# Fitting a nanobody to a helix junction on a bacterial globin

A threonine sat at the heart of this site, at the start of a helix joined to the preceding one by a single loop asparagine. The target was a globin from Xanthomonadales, and the binder was a 117-residue nanobody. Every structure described here was computed, and each gain, loss or lack of change is likewise an estimate rather than a measurement.

Target sequence: MSDPYSDLQQSYGRCLRGKGFIERFYEVFMASNTEVAAMFARTDFQKQRLALRRGISVAIFHAAGSSVVKRSMEQMAAVHSQGGRCPVAPHLYPYWIDSLITVIAETDEQADEALLTRWREAMDVAIGTFVQGYRTVQ

Starting nanobody: QLQLVESGGGLVQAGGSLRLSCTASGSTFGMGWFRQGPGKEREFVASINVGTGITYYVDSVKGRFTISRDNAKNTLYLQMNSLKSEDTAVYYCAAIYRAGGEVFLHWGKGTRVTVSS

Backbone model:
Amino acid sequence: MSDPYSDLQQSYGRCLRGKGFIERFYEVFMASNTEVAAMFARTDFQKQRLALRRGISVAIFHAAGSSVVKRSMEQMAAVHSQGGRCPVAPHLYPYWIDSLITVIAETDEQADEALLTRWREAMDVAIGTFVQGYRTVQ
Amino acid sequence: QLQLVESGGGLVQAGGSLRLSCTASGSTFGMGWFRQGPGKEREFVASINVGTGITYYVDSVKGRFTISRDNAKNTLYLQMNSLKSEDTAVYYCAAIYRAGGEVFLHWGKGTRVTVSS
């Protein structure tokens, strides 16, 4: 079965081959909003980097309709819910997606406007799931 | 090294207004206000992105508080209208800056706001 987002998987692979993609993302994300920066003051930075790296890959598969990542998506939604271990208020996701797109544009030499638009579309699917579950998932 | 100097706190009756100010000694990427009420954790109030001007407010202050920035003076403001006793807190200015290739969050000393009923 073809992967409708194989271009995003390839783009993500190019980003990760460069050193410091995840670190640069956190730098941009923390710089975007003082609420975000304050949130990360309480968290082990190494654990957050690992969680994000896996989370982006899971989000791409989820947007492609893969059932393989269903449990991972449910766990991520619960972690980021209002009562979860690392709650992320829904109004912060625009900063998250804008920061991710910025760093992809900086890092992926093959990214153009069309690819960045597809990145945003795919991540919006995952963000929608997290926002929908924020008040109902623990 | 970034310094933040807050002012404008004080005692005010419910329904009244105050304007908080915070002057930064250097360049910042974003600034915001947090507050800590008695026996509570520090909570977010409002933010402004220096580059884009995009603002955000916590729901409890939306429509009553206005965050703004004077770029020429490197000064952040919080206009607080229709104050309620629940707004009583120490208000902290926060700023995001870059040093040595890393991004940091810096806090002011805080300015106390007391809203009497």

Numbering runs sequentially along each chain and follows no antibody scheme. In the starting model, the nanobody's F34, I96 and L105 surrounded that threonine, target T34, and covered the nearby alanines. Binder F29 lay against target A31, F44 against target E35, and V103 across target E27, M30 and A31. Polar links ran from binder N49 to the backbone of target S32, from Y56 to target H91, and from R98 to target E27.

Each candidate was made from, and compared with, the best design up to that point, called the parent sequence.

## The turn from target A31 to T34

The first candidate carried N49S, in the nanobody's second binding loop, and its predicted binding was weaker. The asparagine had hydrogen-bonded to the backbone of target S32. Serine is also polar but shorter, so it may have been unable to span that gap. The variant could not be placed reliably on the globin, leaving this explanation untested, and N49 stayed.

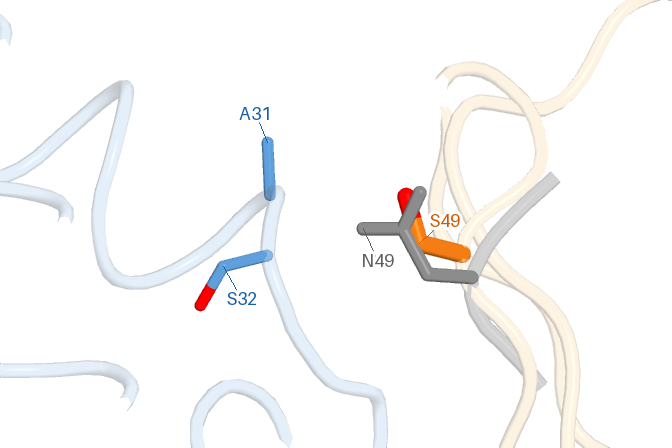
Binder N49S beside target A31 and S32, with the old side chain in gray, the new one in orange and target residues in blue. Only one of the repeated predictions is pictured each time, with dashes for its possible hydrogen bonds; the description keeps to bonds found in a majority of the models.

With G30Y, in the first binding loop, predicted affinity fell sharply. The glycine had only grazed target T34, and the tyrosine variant gave no dependable model of the complex. A glycine with little contact does not necessarily mark a large cavity, and here an aromatic ring probably exceeded the available space.

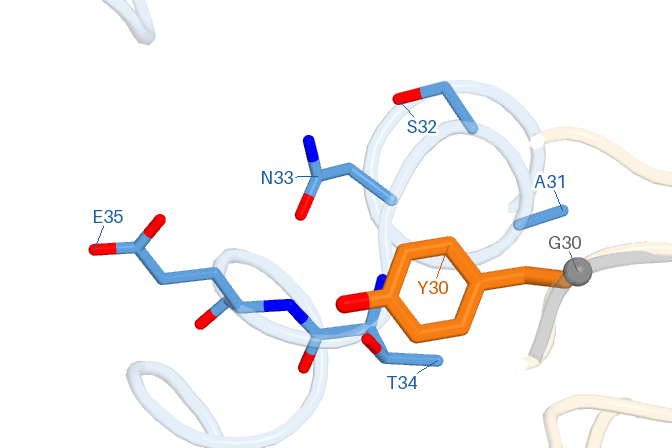
Binder G30Y, laid onto the parent's pose, with target residues A31 through E35.

G30S, at the same position, was expected to enhance affinity. The serine formed hydrogen bonds to the backbone of target A31 and S32. Elsewhere, binder S47 gained hydrogen bonds to target T34, including its backbone, while I96 lost its packing against target N33. Helix ends expose backbone groups that lack their usual partners, and a small hydroxyl side chain seemed well suited to reaching them. G30S entered the parent sequence.

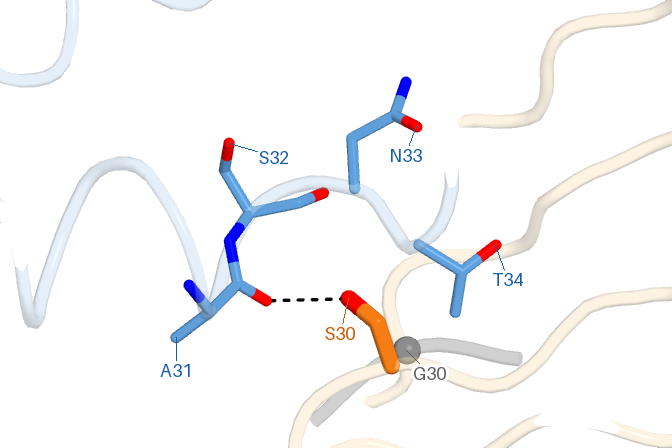
Binder G30S with target A31, S32, N33 and T34.

One residue along the binder, M31Y made the modelled interaction much weaker. The methionine had made only marginal contact with target T34, and no trustworthy arrangement emerged with tyrosine. So slight a contact does not explain the loss; the rigid ring may instead have disturbed the nanobody's own packing beneath S30. Methionine was retained.

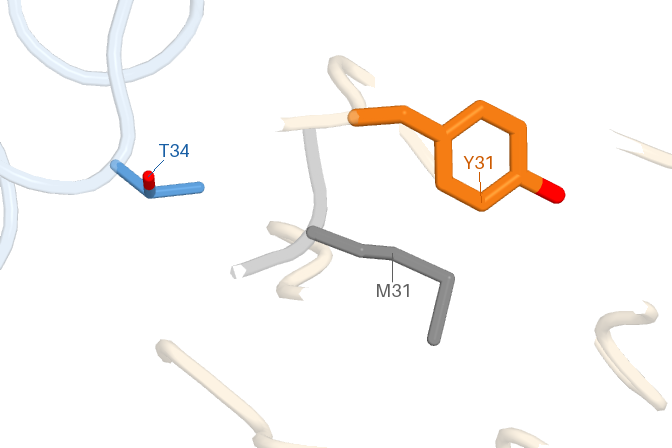
Binder M31Y near target T34.

## The edge beside target Y95

I54V, in the second binding loop, left predicted binding about the same. Isoleucine and valine both just brushed target Y95, so removing a methyl group apparently cost little useful packing. With no advantage to valine, the parent sequence kept I54.

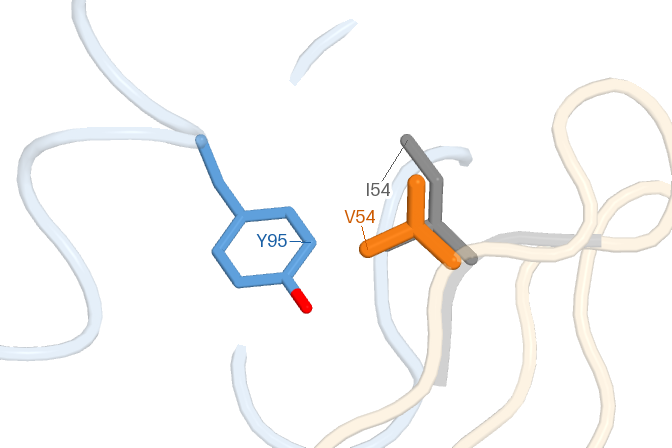
Binder I54V near target Y95.

## Around target T34 and the neighbouring alanines

Predicted affinity rose with I96T, near the base of the third binding loop. Isoleucine had rested on target A31, T34 and A37; threonine gave up A37 but added a hydrogen bond to the A31 backbone. Binder S30 now packed against target N33 and exchanged its bond to target S32 for bonds to the N33 and T34 backbone, while binder S47 lost its bonds to T34. Either the hydroxyl or the smaller size could have helped. I96T was carried forward alongside G30S.

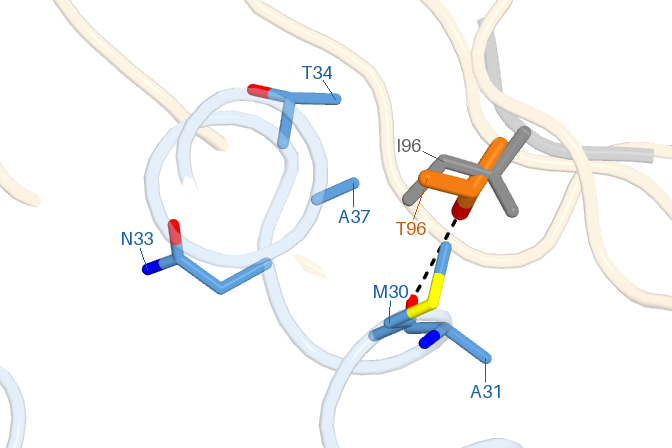
Binder I96T with target M30, A31, N33, T34 and A37.

S30L was predicted to destabilize the complex severely. The parent's serine bonded to the backbone of target A31, N33 and T34, which a leucine side chain cannot do, and the variant found no convincing position on the globin. Together with the tyrosine result, this suggested a tight space lined with polar groups.

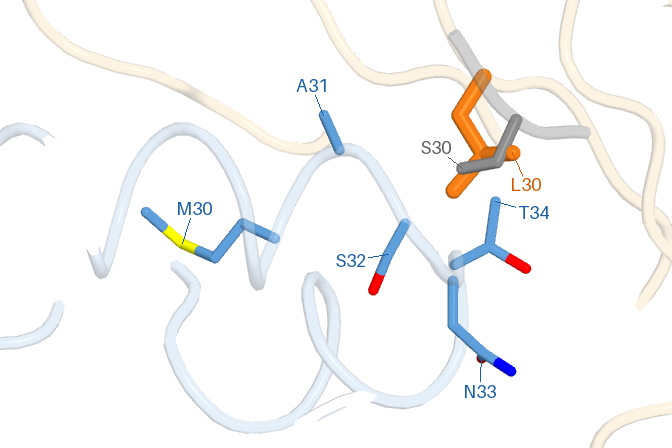
Binder S30L with target residues M30 through T34.

The next candidate, S30G, had far weaker predicted binding. Glycine merely skimmed target A31 and T34, and the serine's hydrogen bonds were gone. Binder T96 also lost its bond to target A31, Y56 lost its bond to target H91, and N49 switched from the backbone of target S32 to that of A31. Small size alone therefore seemed insufficient, and the hydroxyl may have held neighbouring contacts in register. S30 remained.

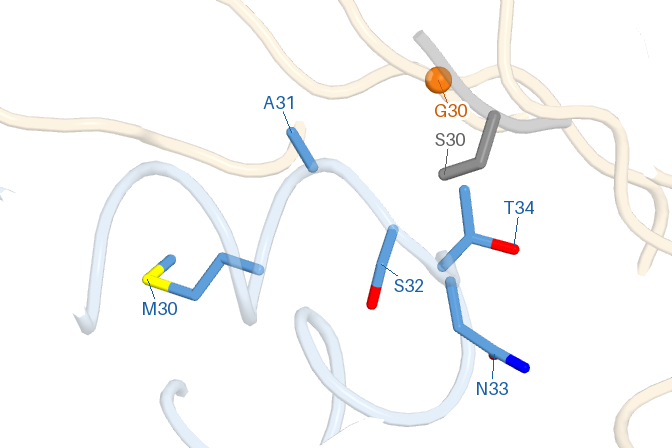
Binder S30G with target M30, A31, S32, N33 and T34.

L105V, late in the third binding loop, was expected to reduce affinity greatly. Leucine had covered target T34, A37 and A38, whereas valine reached only A37. Binder W107 picked up contact with target A38, evidently without making up the difference. Alanines project very little from a helix, so the binder probably needed leucine's extra reach, and the parent sequence kept it.

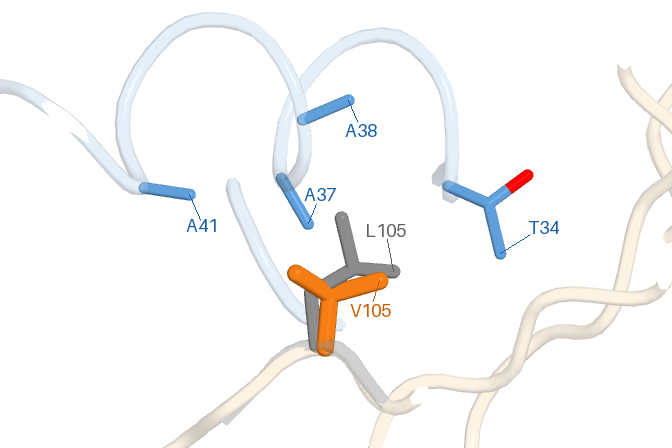
Binder L105V with target T34, A37, A38 and A41.

Under G32L+N49T+A94T, the modelled interaction became much weaker. Binder G32 and A94, on the strands adjoining the first and third loops, had lain just within reach of target T34, and N49 had bonded to the backbone of target S32. The new contacts could not be assigned with confidence. Crowding around T34 and loss of the asparagine's bond were both plausible, but the combination could not single out a cause.

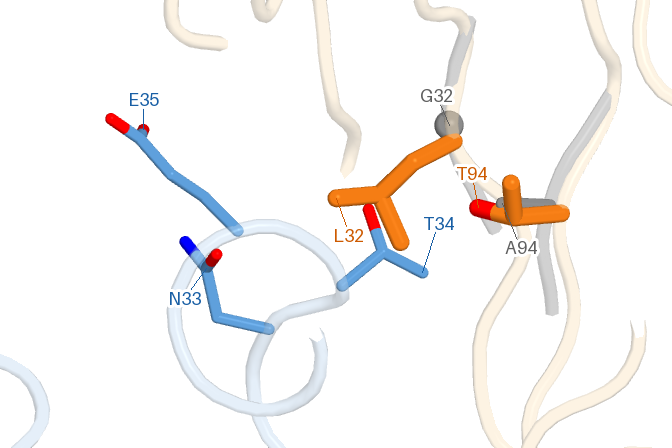
Binder G32L and A94T, laid onto the parent's pose, with target N33, T34 and E35.

T96V produced no appreciable change in predicted affinity. Valine, nearly the same shape as threonine, still packed against target A31 and T34 but lacked the backbone hydrogen bond. Binder S47 regained its bonds to target T34, S30 lost those to target N33 and T34, and V103 slipped off target A31. The earlier benefit of I96T may thus have owed more to trimming isoleucine than to adding a hydroxyl, although the rearranged bonds could have compensated. T96 stayed in the parent sequence.

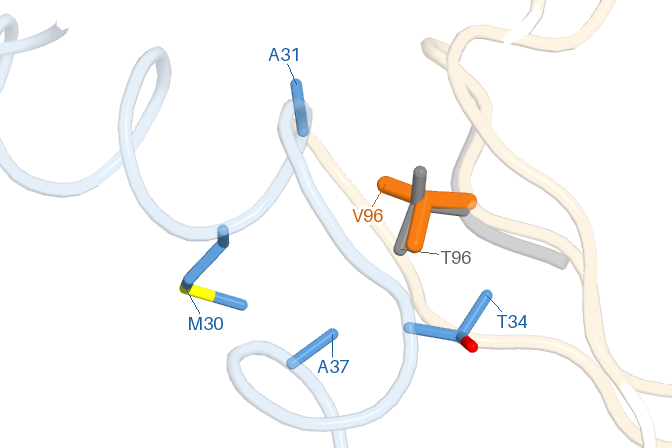
Binder T96V with target M30, A31, T34 and A37.

Predicted affinity dropped steeply with G32N+A94I+G101S. In the parent, binder G32 and A94 lightly touched target T34, and G101, in the third loop, lightly touched target E27. No reliable complex was obtained for the variant. Both combinations that enlarged positions 32 and 94 had now fared poorly, consistent with limited room there, though replacing the flexible G101 could also have altered its loop.

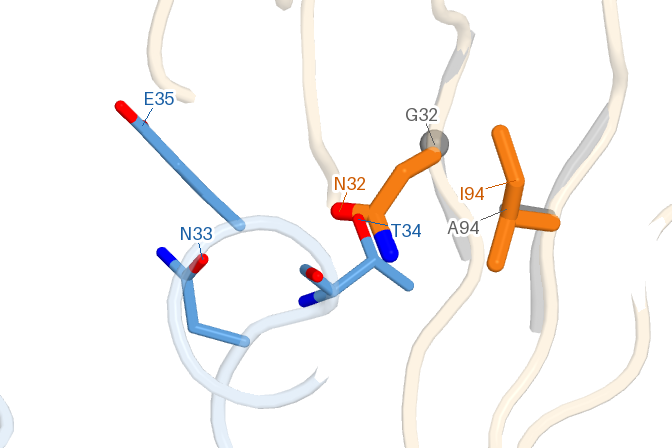
Binder G32N and A94I, superimposed on the parent's pose, with target N33, T34 and E35.

S47K, on the strand leading into the second loop, was predicted to destabilize the complex strongly. The serine had made only glancing contact with target N33 and T34 in this parent, and the lysine variant's placement was uncertain. A long, charged side chain needs space and either water or a partner, which this position probably could not provide. Serine was kept.

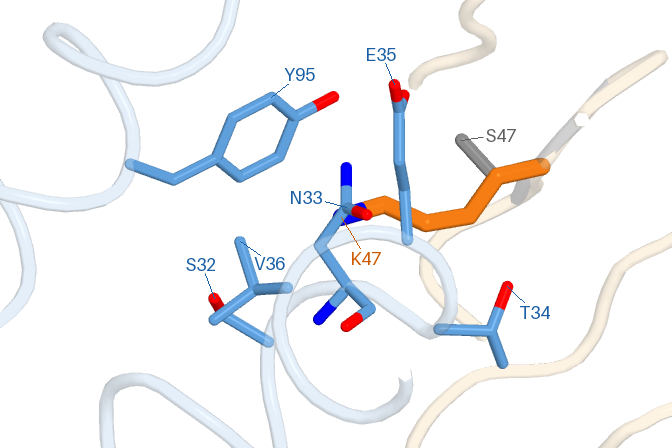
Binder S47K, laid onto the parent's pose, with target S32 through V36 and Y95.

## The flanks at target E27 and Y95

With R98K, in the third loop, predicted binding was essentially unchanged. Lysine preserved the salt bridge to target E27 and, like arginine, sat close to the positively charged target R24. The balance of attraction and repulsion appeared similar for either side chain, and R98 was retained.

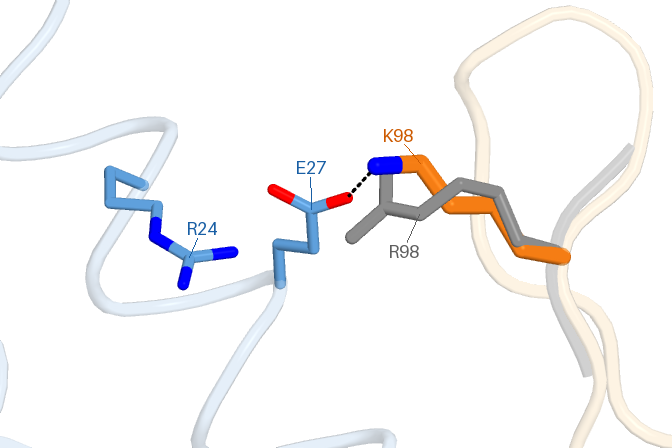
Binder R98K with target R24 and E27.

I54N+T55I+F104V made the modelled interaction stronger. Binder position 54 still only brushed target Y95, I55 gained a similarly faint contact, and position 104 had no persistent target contact before or after. At the centre, binder S47 gained hydrogen bonds to target T34, while S30 lost its bonds to target N33 and T34, and T96 stopped packing against that threonine. These exchanges do not clearly explain the gain, which may have come from altered loop shape. No substitution could be credited alone, and all three joined the parent sequence.

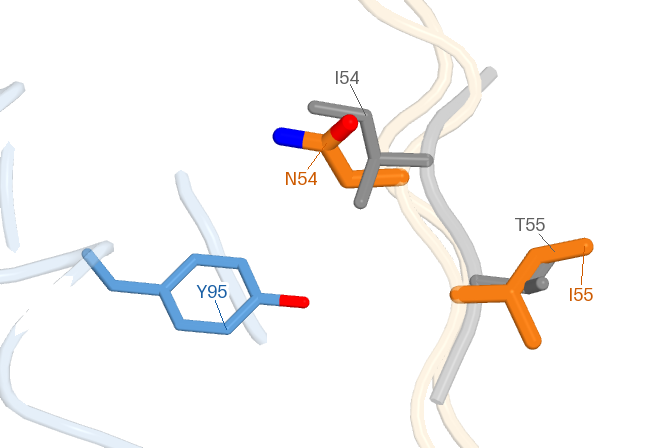
Binder I54N and T55I near target Y95.

## Contacts with target A31 and H91

F29R, in the first loop, was expected to reduce affinity. Arginine lay against target A31 as phenylalanine had, but binder T96 lost its packing on the same alanine. A flat, nonpolar ring probably covered the alanine's methyl group better than a flexible, charged chain did. F29 was kept.

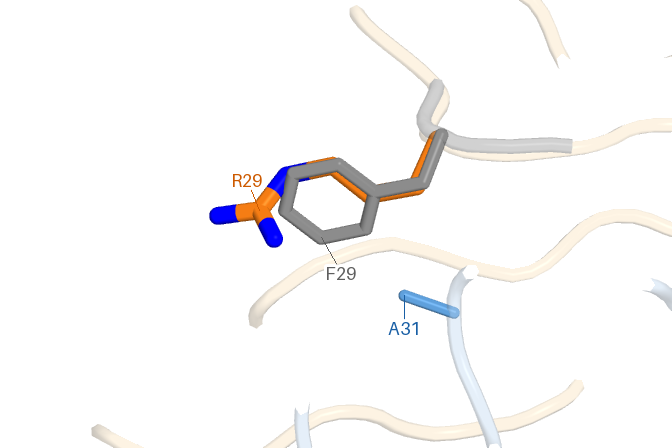
Binder F29R beside target A31.

Predicted affinity held roughly steady with Y56H, just beyond the second loop. Histidine both packed against target H91 and hydrogen-bonded to it, as tyrosine had. Each offers a flat ring with a polar group, which appeared sufficient here. The parent sequence retained Y56.

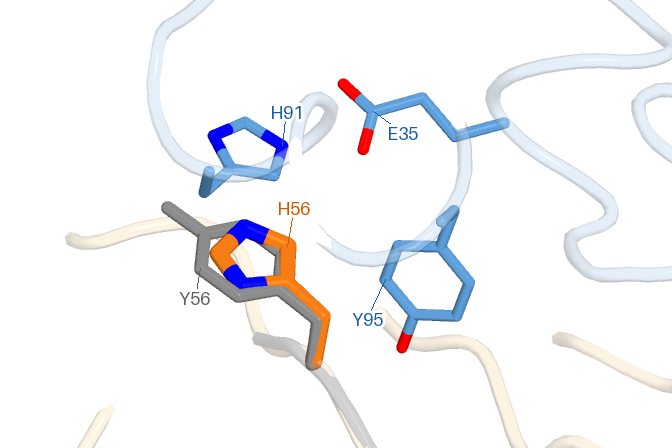
Binder Y56H with target E35, H91 and Y95.

S30G, applied to the updated parent sequence, again gave much weaker predicted binding. Serine had bonded to the backbone of target A31 and packed against N33, whereas glycine scarcely met target A31 and T34. The bonds from binder S47 to target T34 and from T96 to target A31 also disappeared. Similar losses in two different parents supported the idea that S30 organized the surrounding polar contacts.

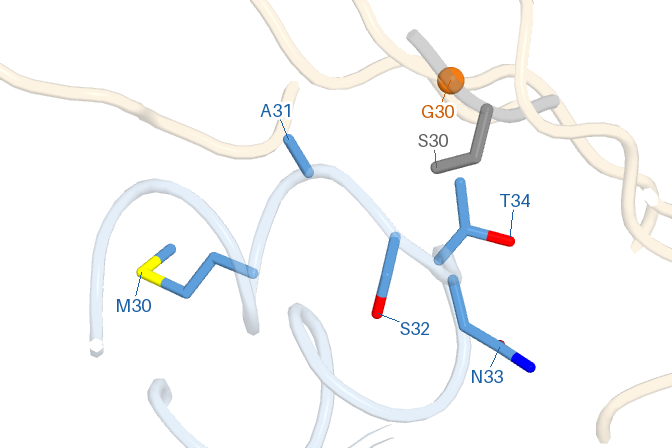
Binder S30G beside target residues M30 through T34.

## The assembled interface

The best design overall carried G30S+I54N+T55I+I96T+F104V. Its predicted binding was far stronger than that of the starting nanobody, and its interface was modelled with confidence.

Final nanobody: QLQLVESGGGLVQAGGSLRLSCTASGSTFSMGWFRQGPGKEREFVASINVGTGNIYYVDSVKGRFTISRDNAKNTLYLQMNSLKSEDTAVYYCAATYRAGGEVVLHWGKGTRVTVSS

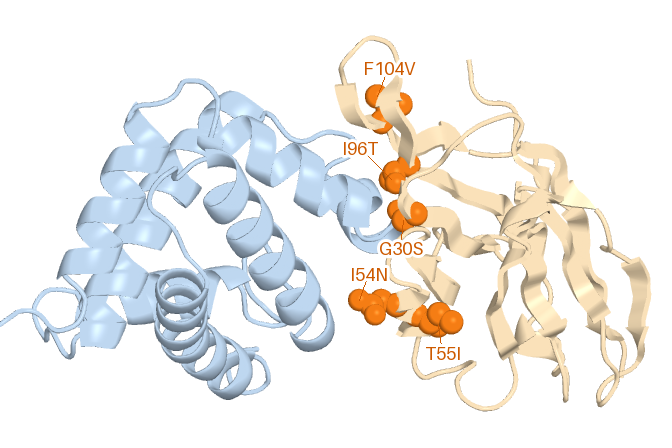
The whole final complex, with the globin in pale blue, the nanobody in pale orange and side chains that differ from the start as orange spheres.

The predictions favored a binder that met the globin's turn with compact polar side chains. Serine at binder position 30 was the clearest preference, outperforming glycine, leucine and tyrosine. Binder S47 and N49 extended the hydrogen bonding to target T34 and S32, while position 96 suited a short, branched residue, either threonine or valine.

Around that centre, the models favored nonpolar cover, with binder F29 over target A31 and L105 across target T34, A37 and A38. Binder F34, F44 and V103 also supplied packing but were never varied. The flanks were more permissive, accepting arginine or lysine at binder position 98 opposite target E27, and tyrosine or histidine at 56 opposite target H91. Binder N54, I55 and V104 were supported only as a set.

The changes to avoid, by these predictions, were bulky side chains at binder position 30, tyrosine at 31, long positive side chains at 29 or 47, and shorter ones at 49 or 105. Enlarging positions 32 and 94 also looked unfavorable, although it was tested only in combinations, so small residues remained the safer choice there, facing target T34.